# A nanobody against a LysR family transcriptional regulator

The surface covered by this nanobody had three parts: the target's N-terminus, a short loop, and a helix bearing several aromatic side chains. The target came from a bacterial LysR family transcriptional regulator and may represent only one domain of it.

Target sequence: MELRHLKYFVTVAEELSFSRAAVRLDISQPTLSRQIKNLEDELNVVLFLRQSDGLILTEGGKFFLEQSKRYFTSQSCRRANPQGSLH

Starting nanobody: QVQLQESGGGVVGPGGSLRLACAFSGRIDGIWLMAWFRQTPGEERDFVAAIKWEDGSTSYGDFVEGRFTITRDNAKNTVNLQMNFLKPEDTADYYCAALVWISTLRLRMYWGQGTQVTVSS

Folding the sequences together gives this model.
């Protein structure tokens, strides 16, 4: 799995909607839905459940969202301090 | 190229304890997360516990309710799950997982074969 797949996942989890996440990411909803399904298959973990009134995260989904967000925050900190010494 | 092997599963009565271990080896420099999941027949794998390798911070599924503790053993390259106050609902196959950076932009998840925990009612 690649880093961009974490961004797709985080976006869907924040919107709790494939449609809204697809708009935000500027890709088609079928493409986004397929990428999330492929991520779930590769991880062998279900991240989302569809309910009659919307999309929710599984326990694995909540965990993976927390860790993915922390990872991106750490990356922003490293990029925000590039002055001559990148660590 | 990361190998994981679980051990410590077995049969125990309600209220009992078990300690699971996951030994890992191979190309382990990029470990981001070590985790335990569980699965009952016909269901999806469910999150139990995880430890972030860099700083040792831990996370648990809500159903754990303080009964399990994930730890790491630096001397043996193992991650352990201490399971206390076991209930029949905890009966499942328990899987160790590693989420590993295999390059700057690529993650891979590795799974063990699982160890069965049975809590007889």

Residues are numbered sequentially along each chain, without an antibody numbering scheme. All structures, and all gains or losses in binding, were computed rather than measured.

At the start, the binder's CDR1, CDR2 and nearby framework lay against the target's helix, around Phe63, Gln67 and Tyr71. CDR3 reached that helix and also formed backbone hydrogen bonds with the target's Met1 and Leu3, while other framework residues covered the loop from Asn44 to Val46. Each mutant was made from the running best, initially this starting design, and compared with it.

## The aromatic helix and the N-terminal segment

Introduced into the running best, Trp32Leu + Ser59Asp produced a predicted loss in binding. The binder's Trp32 had rested on the target's Gln67 and Tyr71, and Ser59 on its Phe63, but the mutant could not be placed reliably. Shrinking an aromatic side chain or putting a charge beside a hydrophobic ring could each have been responsible.

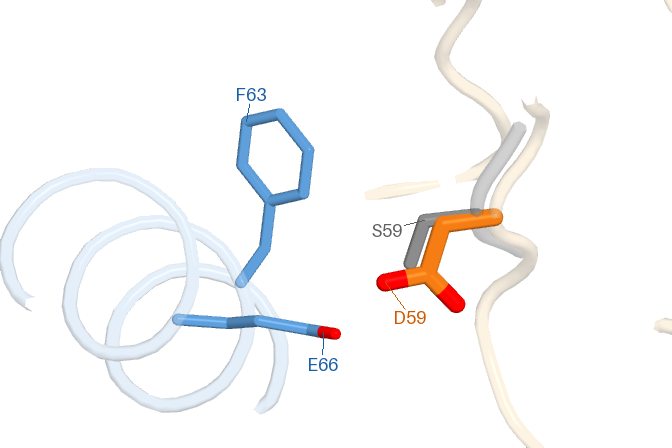
Ser59Asp beside the target's Phe63 and Glu66, with the old side chain in gray, the new one in orange and target residues in blue. In every panel, a dashed line is a polar contact in that particular model; some don't hold up in repeat predictions, and the text doesn't count them.

The Glu54Ile + Leu105Ser mutant was predicted to be no different from the running best in binding. Position 54 in CDR2 had no consistent contact either way. In CDR3, Ser105 gave up leucine's packing on the target's Leu3 but kept the backbone hydrogen bond, which needs no particular side chain. The binder's Arg106 gained a salt bridge to the target's Glu2, while framework contacts with the target's Asn44 disappeared.

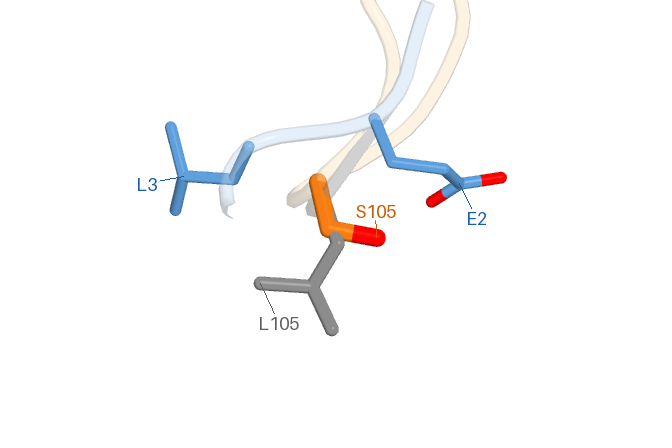
Leu105Ser with the target's Glu2 and Leu3.

With Ser59Val, the modelled binder held the target more loosely. Valine still touched the target's Phe63, but the binder's Trp111 lost its hydrogen bond to the backbone of the target's Leu43. A branched side chain may have fitted poorly here and nudged the framework.

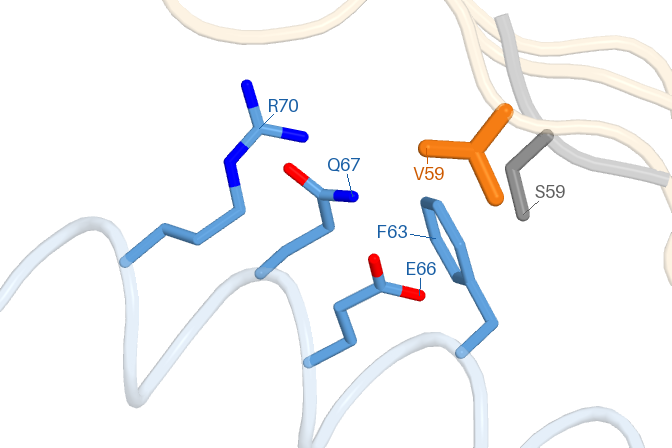
Ser59Val among the target's Phe63, Glu66, Gln67 and Arg70.

Ser57Gly + Leu105Ile, modelled in complex with the target, seemed to make no difference to binding. Glycine removed CDR2's faint contact with the target's Arg70. Ile105 kept the backbone bond to the target's Leu3 without packing on it, and the binder's Trp101 picked up the target's Leu6.

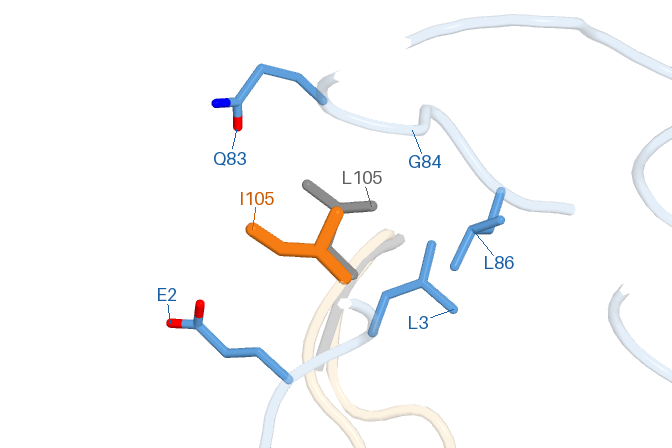
Leu105Ile with the target's Glu2, Leu3, Gln83, Gly84 and Leu86.

As for Ala50Met + Leu105Asn, the binder was predicted to bind worse. Met50, like alanine, touched the target's Phe63, but the pose shifted and Asn105 contacted the target's Leu3 without the backbone bond. The binder's Lys52 came near the like-charged target Arg70, although Arg106 gained a salt bridge to the target's Glu2. The longer methionine may have pushed the binder out of position, but it was not tested alone.

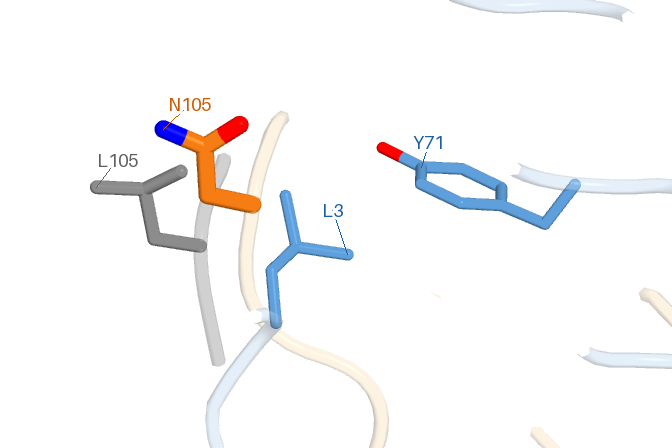
Leu105Asn with the target's Leu3 and Tyr71.

Thr104Arg produced no net change in computed binding. This CDR3 threonine had only grazed the target's Tyr71, and arginine found no lasting partner. Framework packing on the target's Asn44 was lost again, suggesting that it mattered little.

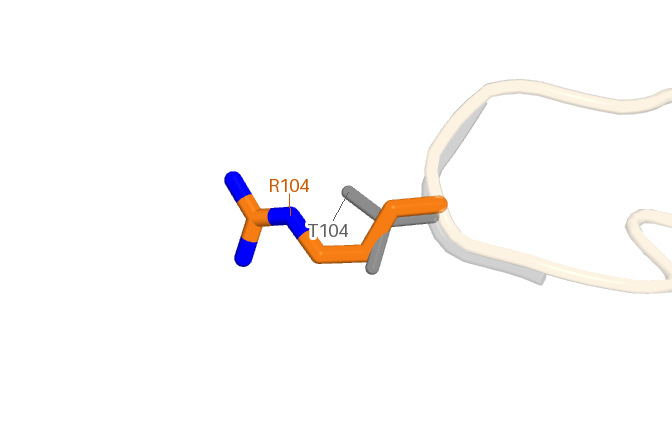
Thr104Arg, with no target residue near enough to be drawn.

## CDR1 and CDR3 on the hydrophobic surface

The Leu33Lys + Leu107Val mutant was predicted to be a far weaker binder than the running best, and it had no dependable pose. The binder's Leu33 had lain on the target's Phe63 and Gln67, and Leu107 had packed on its Met1 and Leu6. Burying a charge at the first site is likely to be costly, and a shorter side chain at the second could have added to the loss.

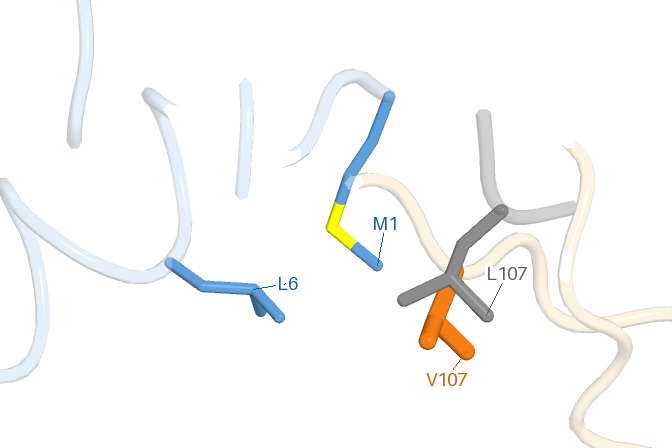
Leu107Val superimposed on the earlier design's pose, with the target's Met1 and Leu6.

With Leu33Ile + Arg106Phe, the binder was expected to bind more loosely. Ile33 kept leucine's partners, the target's Phe63 and Gln67. Phe106 leaned on the target's Glu2, which arginine had only brushed, but a neutral ring cannot complement that negative charge. Either mutation could have caused the loss.

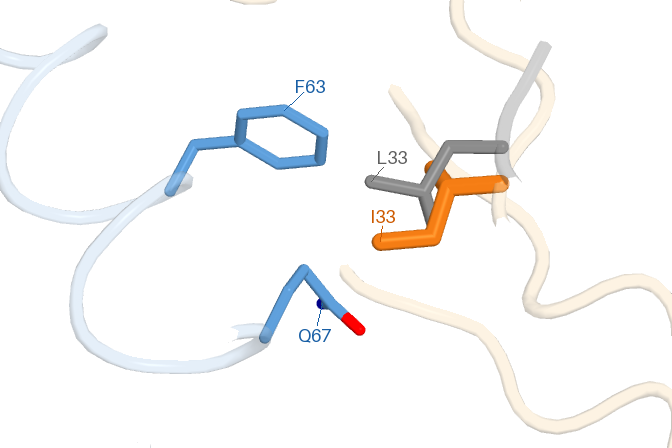
Leu33Ile against the target's Phe63 and Gln67.

Ser59Ile + Leu105Val, once modelled, seemed to weaken binding. No trustworthy pose emerged to show what became of the original contacts with the target's Phe63 and Leu3. Since valine alone had fared poorly at position 59, the larger branched isoleucine was the likelier cause.

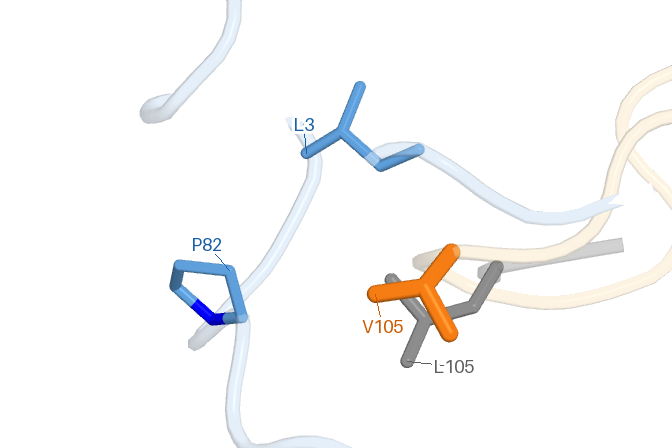
Leu105Val with the target's Leu3 and Pro82.

As for Arg106Leu, the binder ended up with worse predicted binding. Leucine packed on the target's Glu2, and the binder's Trp111 lost its bond to the target's Leu43 backbone. Although arginine had made little direct contact, its positive charge probably suited this acidic neighbor better than a hydrophobic group did.

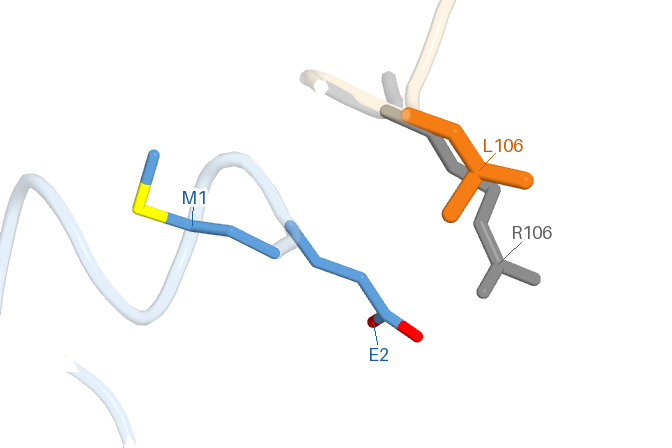
Arg106Leu with the target's Met1 and Glu2.

Introduced alone, Leu33Arg produced a large predicted loss in binding. Leucine's packing on the target's Phe63 and Gln67 gave way to an uncertain pose. Together with the lysine mutant, this suggested that the site could not accommodate a long, positively charged side chain.

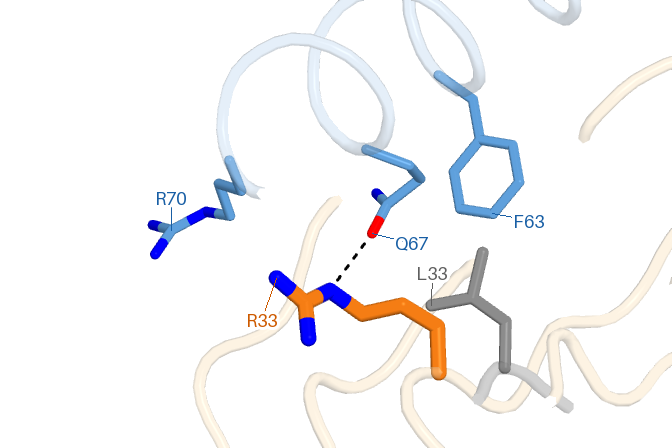
Leu33Arg with the target's Phe63, Gln67 and Arg70.

The Trp32Asp + Leu99Tyr mutant was computed to bind far more weakly than the running best, again without a reliable pose. Aspartate removed the broad ring that had covered the target's Gln67 and Tyr71. Tyrosine added bulk and a hydroxyl where CDR3's Leu99 had met the target's Phe64. Their effects could not be separated.

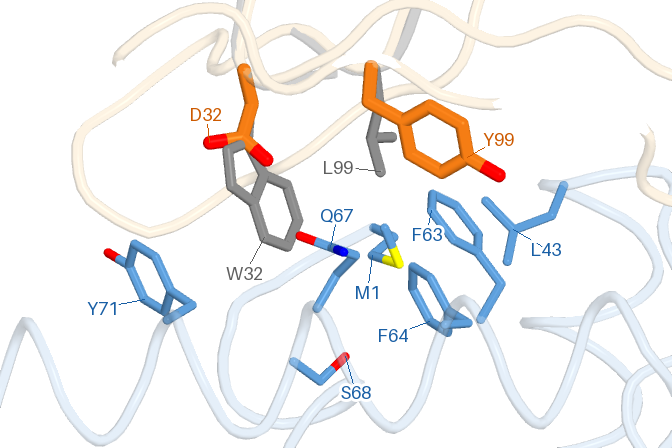
Trp32Asp + Leu99Tyr superimposed on the earlier design's pose, with the target's Met1, Leu43, Phe63, Phe64, Gln67, Ser68 and Tyr71.

With Trp101Phe, the binder was predicted to hold the target more tightly, and this mutant became the running best. In CDR3, tryptophan had packed on the target's Tyr71. Phenylalanine kept that contact and added the target's Leu3, which the binder's Leu105 no longer packed against. The smaller ring apparently fitted better between these two target residues.

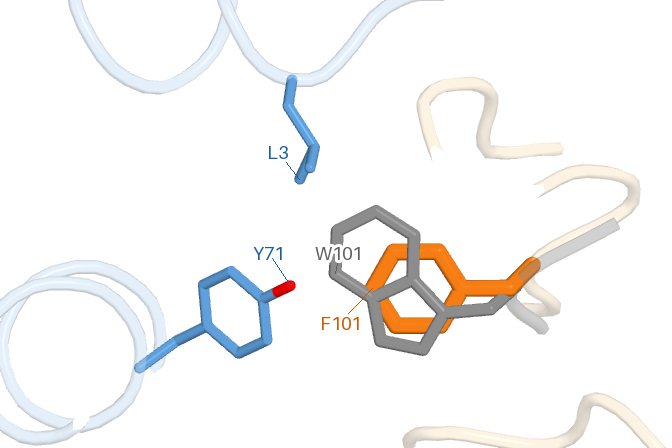
Trp101Phe with the target's Leu3 and Tyr71.

Leu33Phe + Leu105Asp, modelled on that new background, seemed to strengthen binding greatly, and both mutations were carried forward. Phe33 kept the target's Phe63 and exchanged Gln67 for Phe64, which the binder's Met109 now also touched. Asp105 simply preserved the backbone bond to the target's Leu3. The new aromatic cluster was a plausible explanation, although neither mutation was made alone.

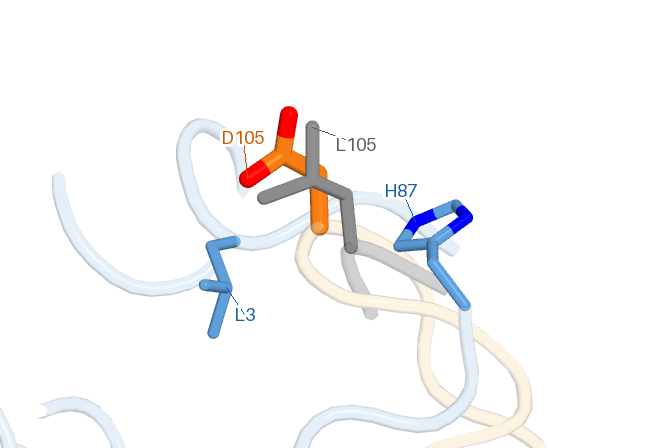
Leu105Asp with the target's Leu3 and His87.

As for Asp105Ser, predicted binding stayed about the same, so aspartate was retained. Serine made the same backbone bond to the target's Leu3. The negative charge therefore seemed unnecessary, which pointed toward Phe33 as the main source of the preceding gain.

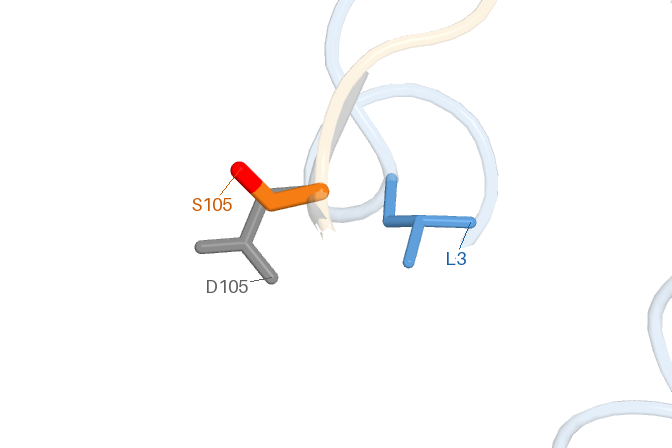
Asp105Ser beside the target's Leu3.

## The polar rim and the CDR loops

Introduced into the running best, Met34Ile + Lys52Val produced a predicted gain in binding, and both were kept. Position 34 in CDR1 had no regular target contact before or after. In CDR2, Lys52 had grazed the target's Gln67, while valine lightly touched both Gln67 and Arg70. These contacts explained little, though removing a positive charge near the target's Arg70 or adjusting the binder's internal packing might have helped.

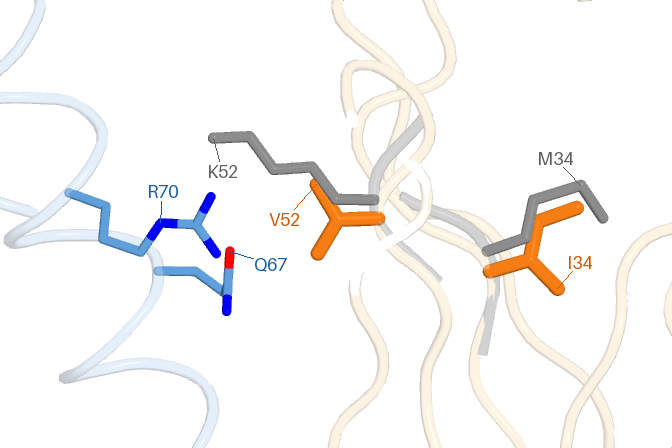
Met34Ile + Lys52Val with the target's Gln67 and Arg70.

The Phe33Leu + Leu107Ile mutant was predicted to be a much weaker binder than the running best. Leu33 returned to the target's Phe63 and Gln67, abandoning Phe64. Ile107 kept leucine's contacts with the target's Met1 and Leu6 and added Leu3, and the binder's Ser59 gained a hydrogen bond to the target's Gln67. The loss despite these additions supported the value of Phe33, although isoleucine may have shared the blame.

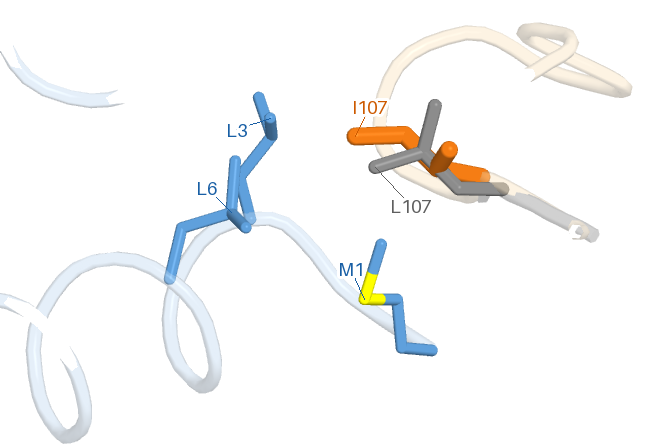
Leu107Ile with the target's Met1, Leu3 and Leu6.

With Thr104Glu, the binder was expected to bind as before, and threonine stayed. By this stage Thr104 was hydrogen bonding to the target's Gln83, whereas glutamate only skimmed the target's Leu3 and Tyr71. Those peripheral bonds evidently contributed little.

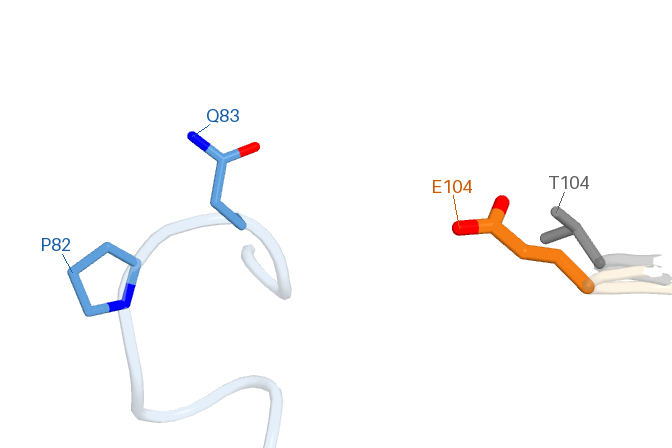
Thr104Glu with the target's Pro82 and Gln83.

Ser57Lys + Asp105Asn, modelled in the complex, seemed no different in binding and was not adopted. Lys57 replaced serine's hydrogen bond to the target's Arg70 with a salt bridge to its Glu66, but also put a positive charge near Arg70, so the effects may have cancelled. Asn105 lost aspartate's packing on the target's Leu3 while keeping the backbone bond.

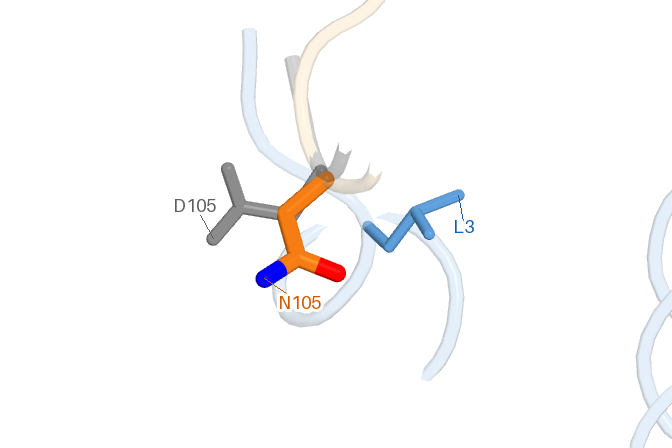
Asp105Asn beside the target's Leu3.

## The whole interface

The best design overall carried Leu33Phe + Met34Ile + Lys52Val + Trp101Phe + Leu105Asp. It was predicted to bind far better than the starting nanobody, with a confidently modelled interface.

Final nanobody: QVQLQESGGGVVGPGGSLRLACAFSGRIDGIWFIAWFRQTPGEERDFVAAIVWEDGSTSYGDFVEGRFTITRDNAKNTVNLQMNFLKPEDTADYYCAALVFISTDRLRMYWGQGTQVTVSS

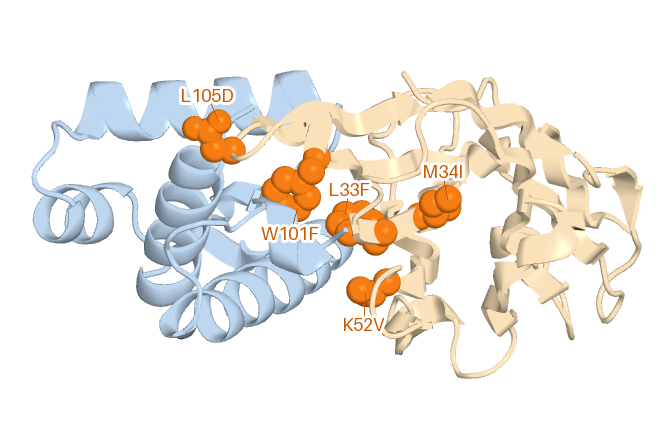
The final complex, with the target in pale blue, the binder in pale orange and side chains that differ from the start as orange spheres.

The predictions favored aromatic packing at the center. The binder's Phe33 lay against the target's Phe63 and Phe64, Phe101 against its Leu3, Tyr71 and Leu86, and Trp32 against its Leu6, Gln67 and Tyr71. Trp32 and Leu107 looked worth preserving, though they were only replaced alongside other mutations. The framework's Phe37, Phe47 and Trp111 completed the footprint but were never varied.

At the target's N-terminus, the models favored backbone hydrogen bonds from binder positions 105 and 107, with considerable side-chain freedom at 105, and an arginine at 106 to pair with the target's Glu2. Near the target's Arg70, the final design placed a neutral Val52 and a salt-bridging Asp55. Binder positions 57 and 104 appeared tolerant.

The predictions argued against a positive charge at binder position 33, a hydrophobic replacement for Arg106, and branched side chains at 59. Beside the target's Phe63 they favored keeping Ser59 and, less certainly, Ala50 small.